# Minibinder variants against Clp protease subunit 1

A phenylalanine on a strand beside a helix marked the site studied on bacterial ATP-dependent Clp protease proteolytic subunit 1. Variants of a 94-residue minibinder were each compared with the parent sequence, meaning the best design up to that point. All structures and binding effects here were computed, not measured.

Target sequence: MPTPQKTIYINFFDGIDQTKVNKFIQFTVDAINQHNPTEIYYLISSNGGDVDSGFTLYNFLVSLQGKMTITMHNTGTIDSMANVIFLAGQKRYAAPNASFLYHGIVMNFNAGGYGRTILKEHLSRLDGMEKRMAETISKNSKLTKEELKKFFQQGEGKDVEFALSKDVIHEIKIPSIPQGAIHLAMSFV

Starting binder: SNLDVTFYLTDEVDNEPAEKDDGDEVSPDDSFLVVEMFVPGGDPDDYMRAVINLRTGKMRRVVRGTGLTEREKAQMRAAARIFQDIVRERFVDQ

Structure prediction before any mutation:
């Protein structure tokens, strides 16, 4: 019994936080229910953001992999936590002028006090977040944890030839959406 | 003691002249906690930068700009000590 291929195309061009991840998941679930696709093709660019929210999104996308193909196409920049989310794609592409940025997590707090317990929590969280990101990226690419530790601490920008060489992407190409395809854009208003 | 504080991890070694240097023996694989401390509402060019080696717990402090008062620097040194103590407890004295 043949299963017809049905791809929906979804633009996402934003940062990552709890609100935007909730909306991303809701949008995706609604699109799946409405169109019953065999593939979701994300056209994605993101400056990253909240690491815990980003892992929520990553795990959601991974949960879909058994049911459909998840395709990620970097159309601009994939930065920091967005690199983890991008690797939830089973098919991964980038436009020739796209980039991948791997920079460290910076934490701020305004004064009012910097009590020992509060500072310990922030430092522990920083260390754990970087370790989790490195573990996930290395499992899904040819980047090693050692490379990623250096990239995060130094703030490394990489072009698409580097990404191809490390299996972060499988092909360098401009996205091509077929005429008549279902093409949706996420809007966070 | 109100300060604005930013902190992050780095592998970069800083050779800038320091107001205090614990005399660390840095290894090529070392990582550091960087702490940058500012007066709230002050000139962003005037700050103290503390760099603490996660392996040794030794600290290097640098004063940037010329606008910090001695009172402000004393507050920043006290804050840097707190971060240094935390690094020792979490990373050095395990």
């Amino acid at each position: 019994m043949p299963t017809p291929q049905k791809t929906i195309y979804i633009n996402f061009f934003d940062g990552i936080d709890q609100t935007k991840v909730n909306k991303f998941i809701q949008f995706t679930v609604d699109a799946i229910n409405q169109h019953n696709p065999t593939e979701i093709y994300y056209l994605i660019s993101s400056n990253g953001g909240d690491v815990d929210s980003g892992f929520t999104l990553y795990n959601f996308l991974v949960s879909l992999q058994g049911k459909m193909t998840i395709t990620m196409h970097n159309t601009g920049t994939i930065d920091s936590m967005a690199n983890v989310i991008f690797l939830a794609g089973q098919k991964r592409y980038a436009a020739p002028n796209a980039s991948f940025l791997y920079h460290g997590i910076v934490m701020n707090f305004n004064a009012g006090g910097y009590g020992r317990t509060i500072l310990k929590e922030h430092l522990s969280r920083l260390d754990g977040m970087e370790k989790r990101m490195a573990e996930t990226i290395s499992k899904n690419s040819k980047l090693t944890k050692e490379e990623l530790k250096k990239f995060f601490q130094q703030g490394e920008g990489k072009d698409v030839e580097f990404a191809l060489s490390k299996d972060v992407i499988h092909e360098i190409k401009i996205p091509s959406i077929p005429q008549g395809a279902i093409h949706l854009a996420m809007s966070f208003v | 003691s109100n300060l604005d504080v930013t902190f992050y991890l780095t592998d970069e070694v800083d050779n800038e002249p320091a107001e205090k240097d614990d005399g660390d023996e840095v290894s090529p694989d070392d990582s550091f906690l960087v702490v940058e401390m500012f007066v709230p509402g002050g000139d962003p060019d005037d700050y103290m930068r503390a760099v603490i080696n996660l392996r040794t717990g030794k600290m290097r402090r640098v004063v940037r700009g010329t606008g910090l008062t001695e009172r402000e620097k004393a507050q920043m040194r006290a804050a840097a000590r707190i971060f240094q103590d935390i690094v020792r407890e979490r990373f050095v004295d395990q």

## 1. D11N

D11N vs. the starting sequence: stronger predicted binding. The start had no reliable placement on the target, whereas the variant settled with loop residue N11 against target Q153 and Q154. A neutral amide may have suited these glutamines better than a carboxylate did. The substitution was kept.

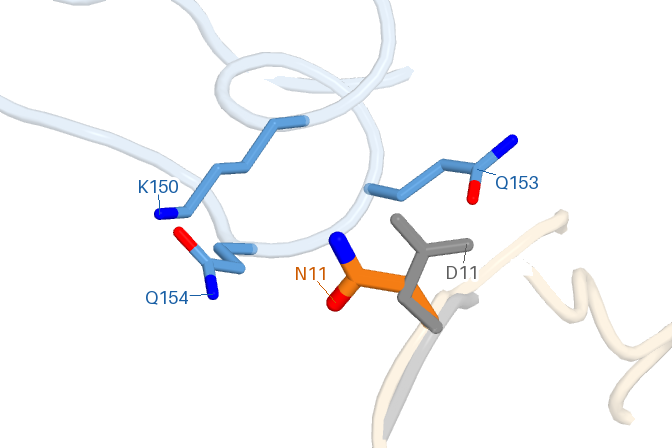
D11N is shown with the old side chain in gray, the new one in orange, and target K150, Q153 and Q154 in blue. Only one of the repeated predictions is pictured each time, with dashes for its possible hydrogen bonds; some don't hold up in repeat predictions, and the text doesn't count them.

## 2. N11V

The N11V variant's affinity was estimated to be far lower than that of the parent sequence. Asparagine had rested against target Q153 and Q154, but with valine the binder could not be placed with confidence. A branched, nonpolar side chain was probably a poor match for this polar patch. N11 stayed.

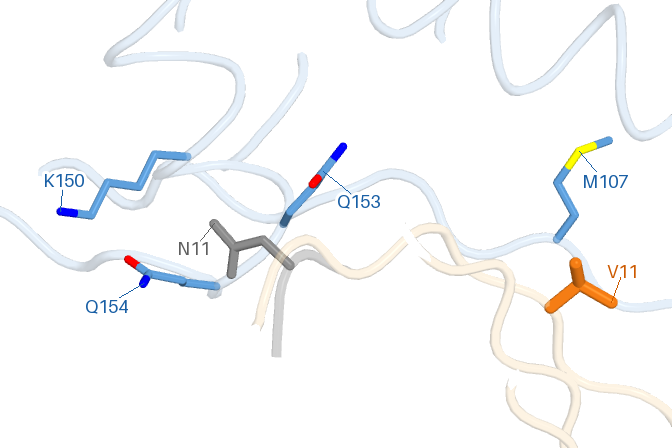
N11V is laid onto the earlier design's pose, beside target M107, K150, Q153 and Q154.

## 3. D29M

In a word, the prediction for D29M was worse, and by a wide margin. Binder loop residue D29 had only grazed target K149, yet methionine left no dependable binding mode. The negative charge may have mattered, but so faint a contact did not explain the size of the loss. D29 was retained.

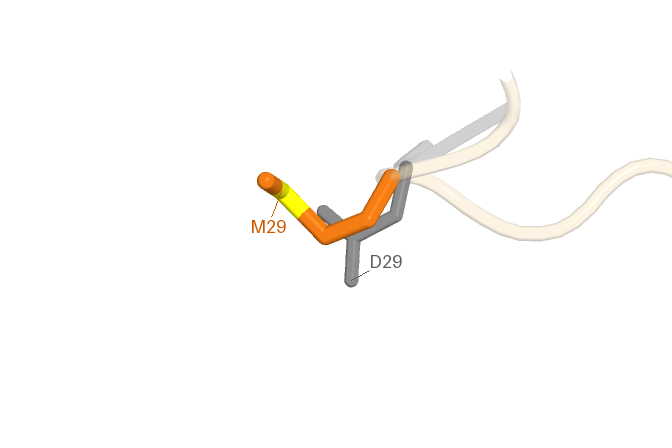
D29M is shown with no target residue near enough to draw.

## 4. L9F

L9F was predicted to make a far tighter binder than the parent sequence. On the binder's first strand, leucine had touched target L126 and Q153; phenylalanine kept both and also reached L123 and D127. Binder N11 gained a backbone-to-backbone hydrogen bond with target Q153 and a hydrogen bond to Q154. The larger ring probably filled space against the target helix and steadied the adjoining binder loop. F9 was carried forward.

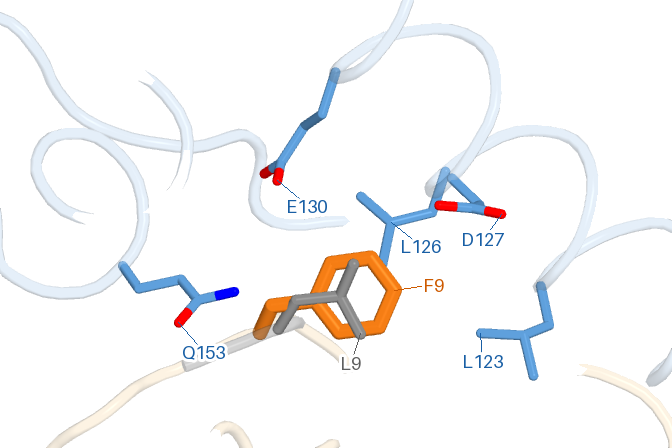
L9F is shown with target L123, L126, D127, E130 and Q153.

## 5. F7L

F7L vs. the parent sequence: stronger, as modelled. This first-strand position kept its backbone hydrogen bond with target M107 and its packing on F109, H122 and L126, but stopped packing against M107 and L123. Binder N2 gained contact with target G112, while binder L3, T6 and T10 lost contacts with target Y114, N108 and Q153, respectively.

The contacts alone did not explain the gain, though leucine may have fitted a crowded spot more easily. L7 joined the parent sequence.

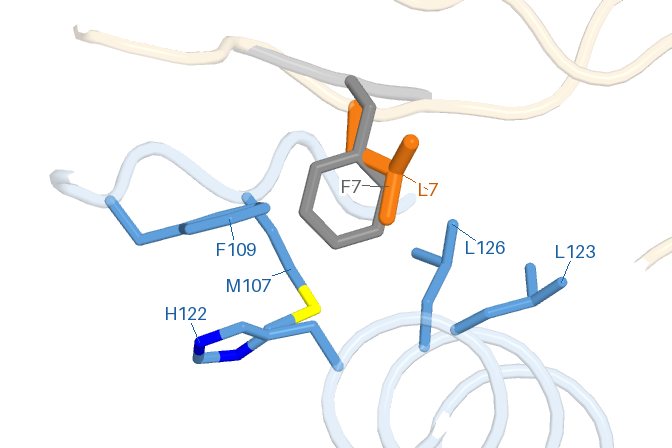
F7L is shown with target M107, F109, H122, L123 and L126.

## 6. R90Y

The R90Y variant's estimated affinity was close to that of the parent sequence. From the binder's helix, arginine had lain against target S124 and formed a salt bridge with D127, while sitting near the like-charged K131. Tyrosine leaned on target K120 instead, and binder E89 lost its salt bridge to that lysine. New packing and relief from repulsion may have offset the lost charge pairs. R90 stayed.

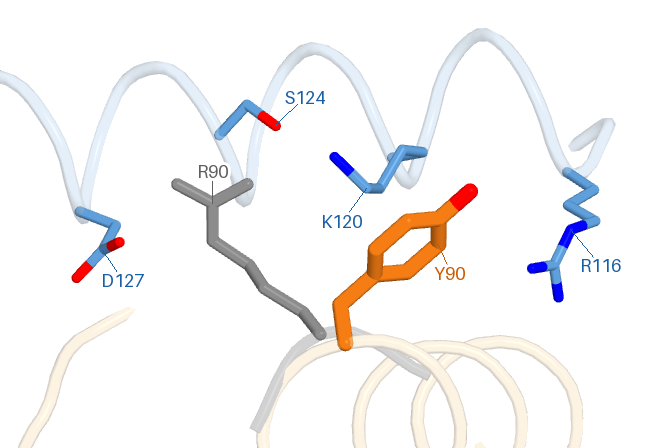
R90Y is shown with target R116, K120, S124 and D127.

## 7. V5M

Summed up in a word, the computed effect of V5M was neutral. The strand's backbone hydrogen bond with target F109 survived, but the side chain moved from target F109 to L119. Binder L3 gained a backbone bond with target G112 and packing on Y114, binder D4 traded its hydrogen bond to target N110 for packing, and binder L7 lost touch with target L126. These exchanges apparently cancelled out, and V5 remained.

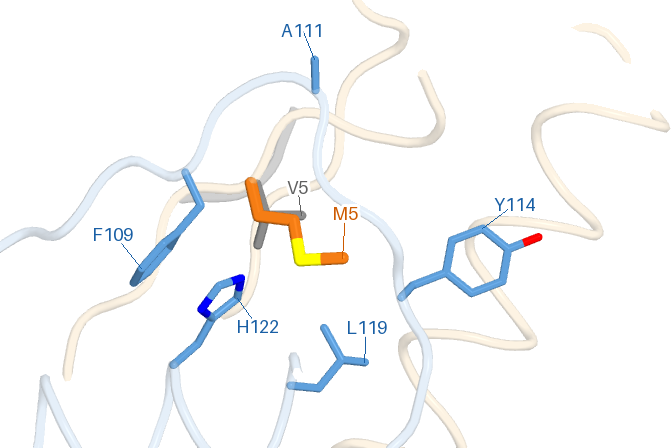
V5M is shown with target F109, A111, Y114, L119 and H122.

## 8. N11S

N11S was predicted to leave binding neither tighter nor looser. Asparagine had packed against target Q153 and Q154; serine touched the former and hydrogen-bonded to the latter. A small polar group seemed sufficient in this loop, but N11 was kept.

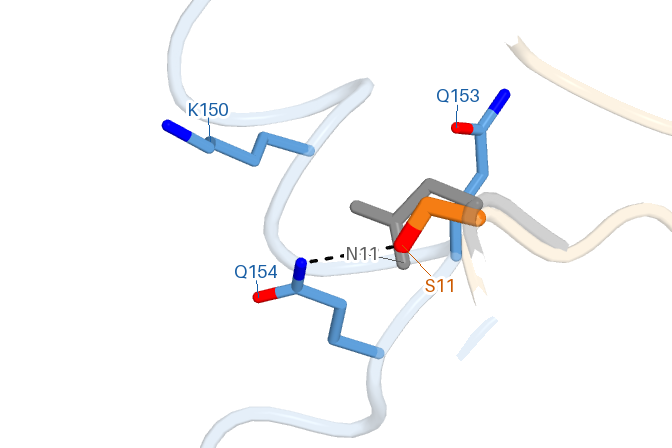
N11S is shown with target K150, Q153 and Q154.

## 9. T10H

T10H vs. the parent sequence: equivalent in predicted binding. At the end of the binder's first strand, both side chains merely brushed target Q153, which probably explained the indifference. Binder N11 stopped packing against target Q154, and binder R90 no longer sat close to target K131. The substitution was not adopted.

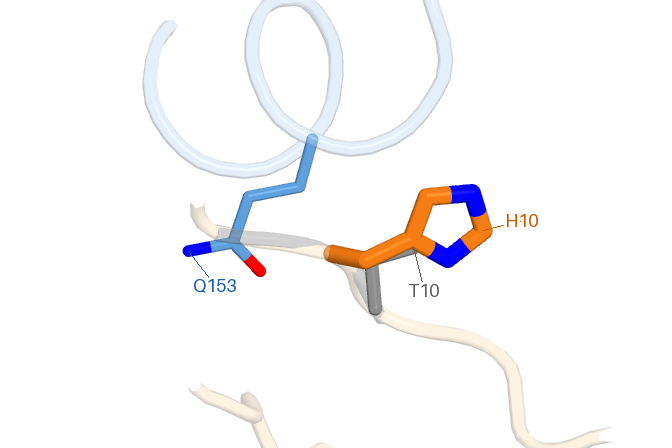
T10H is shown with target Q153.

## 10. N11R

The affinity of the N11R variant was estimated to be about that of the parent sequence. Arginine preserved the loop's packing on target Q153 and Q154, with a backbone hydrogen bond to the first and a hydrogen bond to the second. It also reached target K150, where repulsion between positive charges may have cancelled any benefit. N11 stayed.

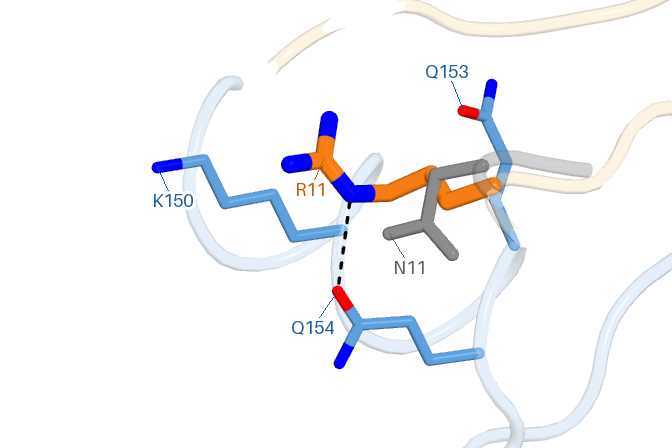
N11R is shown with target K150, Q153 and Q154.

## 11. A79I

The one-word prediction for A79I was better. Alanine, on the binder's helix, had made no consistent contact with the target, whereas isoleucine reached target Y114 and L119. The larger hydrophobic side chain probably closed a gap and buried more nonpolar surface. I79 was carried forward.

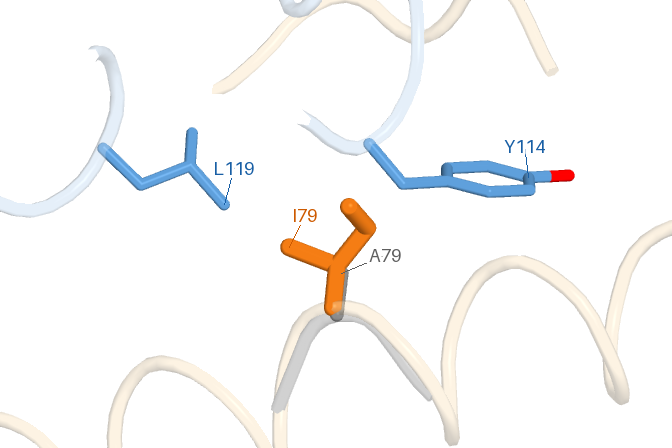
A79I is shown with target Y114 and L119.

## 12. S1Q

S1Q was expected to make the binder neither tighter nor looser than the parent sequence. The N-terminal serine had only skimmed target A111 through Y114, and glutamine found no lasting partner. Binder N2 lost its hydrogen bond to target N110. The chain's tip seemed to contribute little, and S1 was retained.

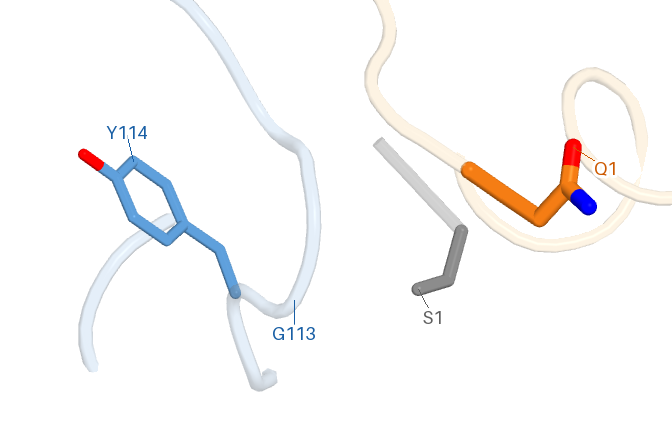
S1Q is shown with target G113 and Y114.

## 13. F91L

F91L vs. the parent sequence: weaker predicted binding. Phenylalanine on the binder's helix had rested on target D127, while leucine made no steady contact. Binder I86 also lost its packing on target L123, and binder R90 its packing on target S124 and D127, although binder F9 gained contact with target Q153. The ring may have helped seat this end of the helix, and F91 stayed.

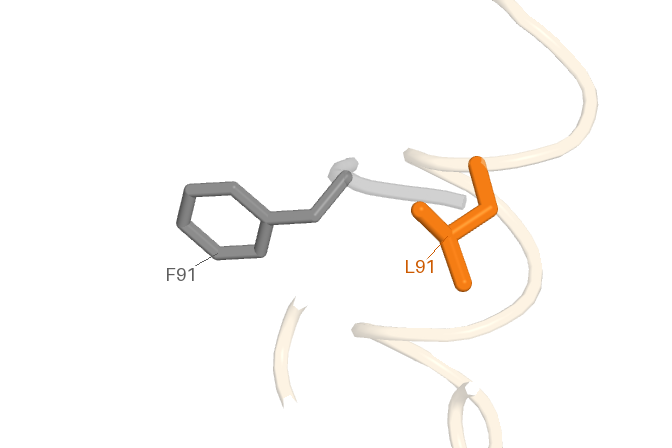
F91L is shown with the old binder laid onto the new pose and no target residue near enough to draw.

## 14. L7F

The L7F variant's affinity was estimated to be lower than that of the parent sequence. Restoring the ring to the strand added packing on target M107 and L123, but binder R90 lost its own contact with L123. As in variant 5, touching more of the target from this position did not help, perhaps because the ring crowded the binder's helix. L7 was kept.

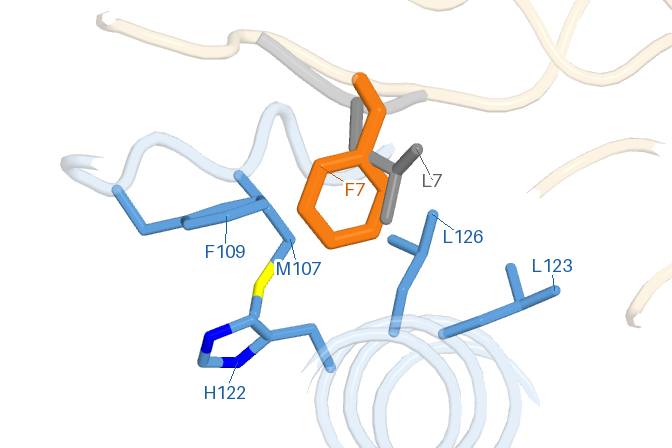
L7F is shown with target M107, F109, H122, L123 and L126.

## 15. F83Y

In a word, F83Y was predicted to be neutral. On the binder's helix, phenylalanine had packed against target F109 and L119. Tyrosine lost the F109 contact but stayed on L119 and hydrogen-bonded to its backbone, plausibly an even trade. F83 remained.

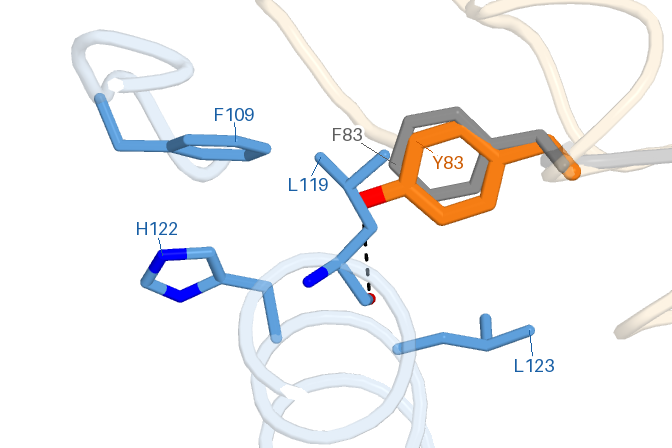
F83Y is shown with target F109, L119, H122 and L123.

## The resulting design

The best design overall carried F7L, L9F, D11N and A79I. It had a confidently modelled interface and was predicted to bind far better than the start.

Final binder: SNLDVTLYFTNEVDNEPAEKDDGDEVSPDDSFLVVEMFVPGGDPDDYMRAVINLRTGKMRRVVRGTGLTEREKAQMRAIARIFQDIVRERFVDQ

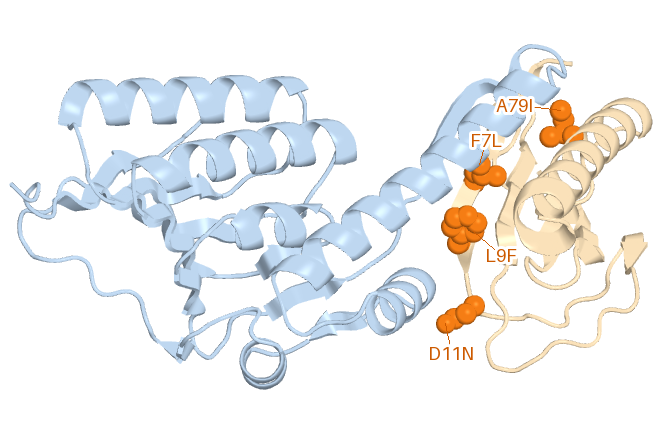
The whole final complex is shown with the target in pale blue, the binder in pale orange, and side chains that differ from the start as orange spheres.

## What the predictions favored

The predictions favored a binder strand paired with the target's, with the backbones of binder L3, V5 and L7 bonded to target A111, F109 and M107. Hydrophobic size had to suit each spot: phenylalanine did far better than leucine at binder position 9, while leucine beat phenylalanine at 7.

On the binder's helix, they favored substantial hydrophobic side chains at 79, 82, 83 and 86, all gathered around target L119, and phenylalanine over leucine at 91. Binder E89 added salt bridges to target R116 and K120, and binder R90 to target D127, although tyrosine did about as well at 90. Binder positions 82, 86 and 89 were never varied, so their roles rested on modelled contacts alone.

Beside target Q153 and Q154, binder position 11 seemed to need a polar hydrogen-bond donor, with asparagine, serine and arginine performing alike. The substitutions tried at binder positions 1, 5, 10 and 83 made little difference. By these predictions, the binder residues to avoid were aspartate or valine at 11, methionine at 29, phenylalanine at 7, alanine at 79, and leucine at 9 or 91.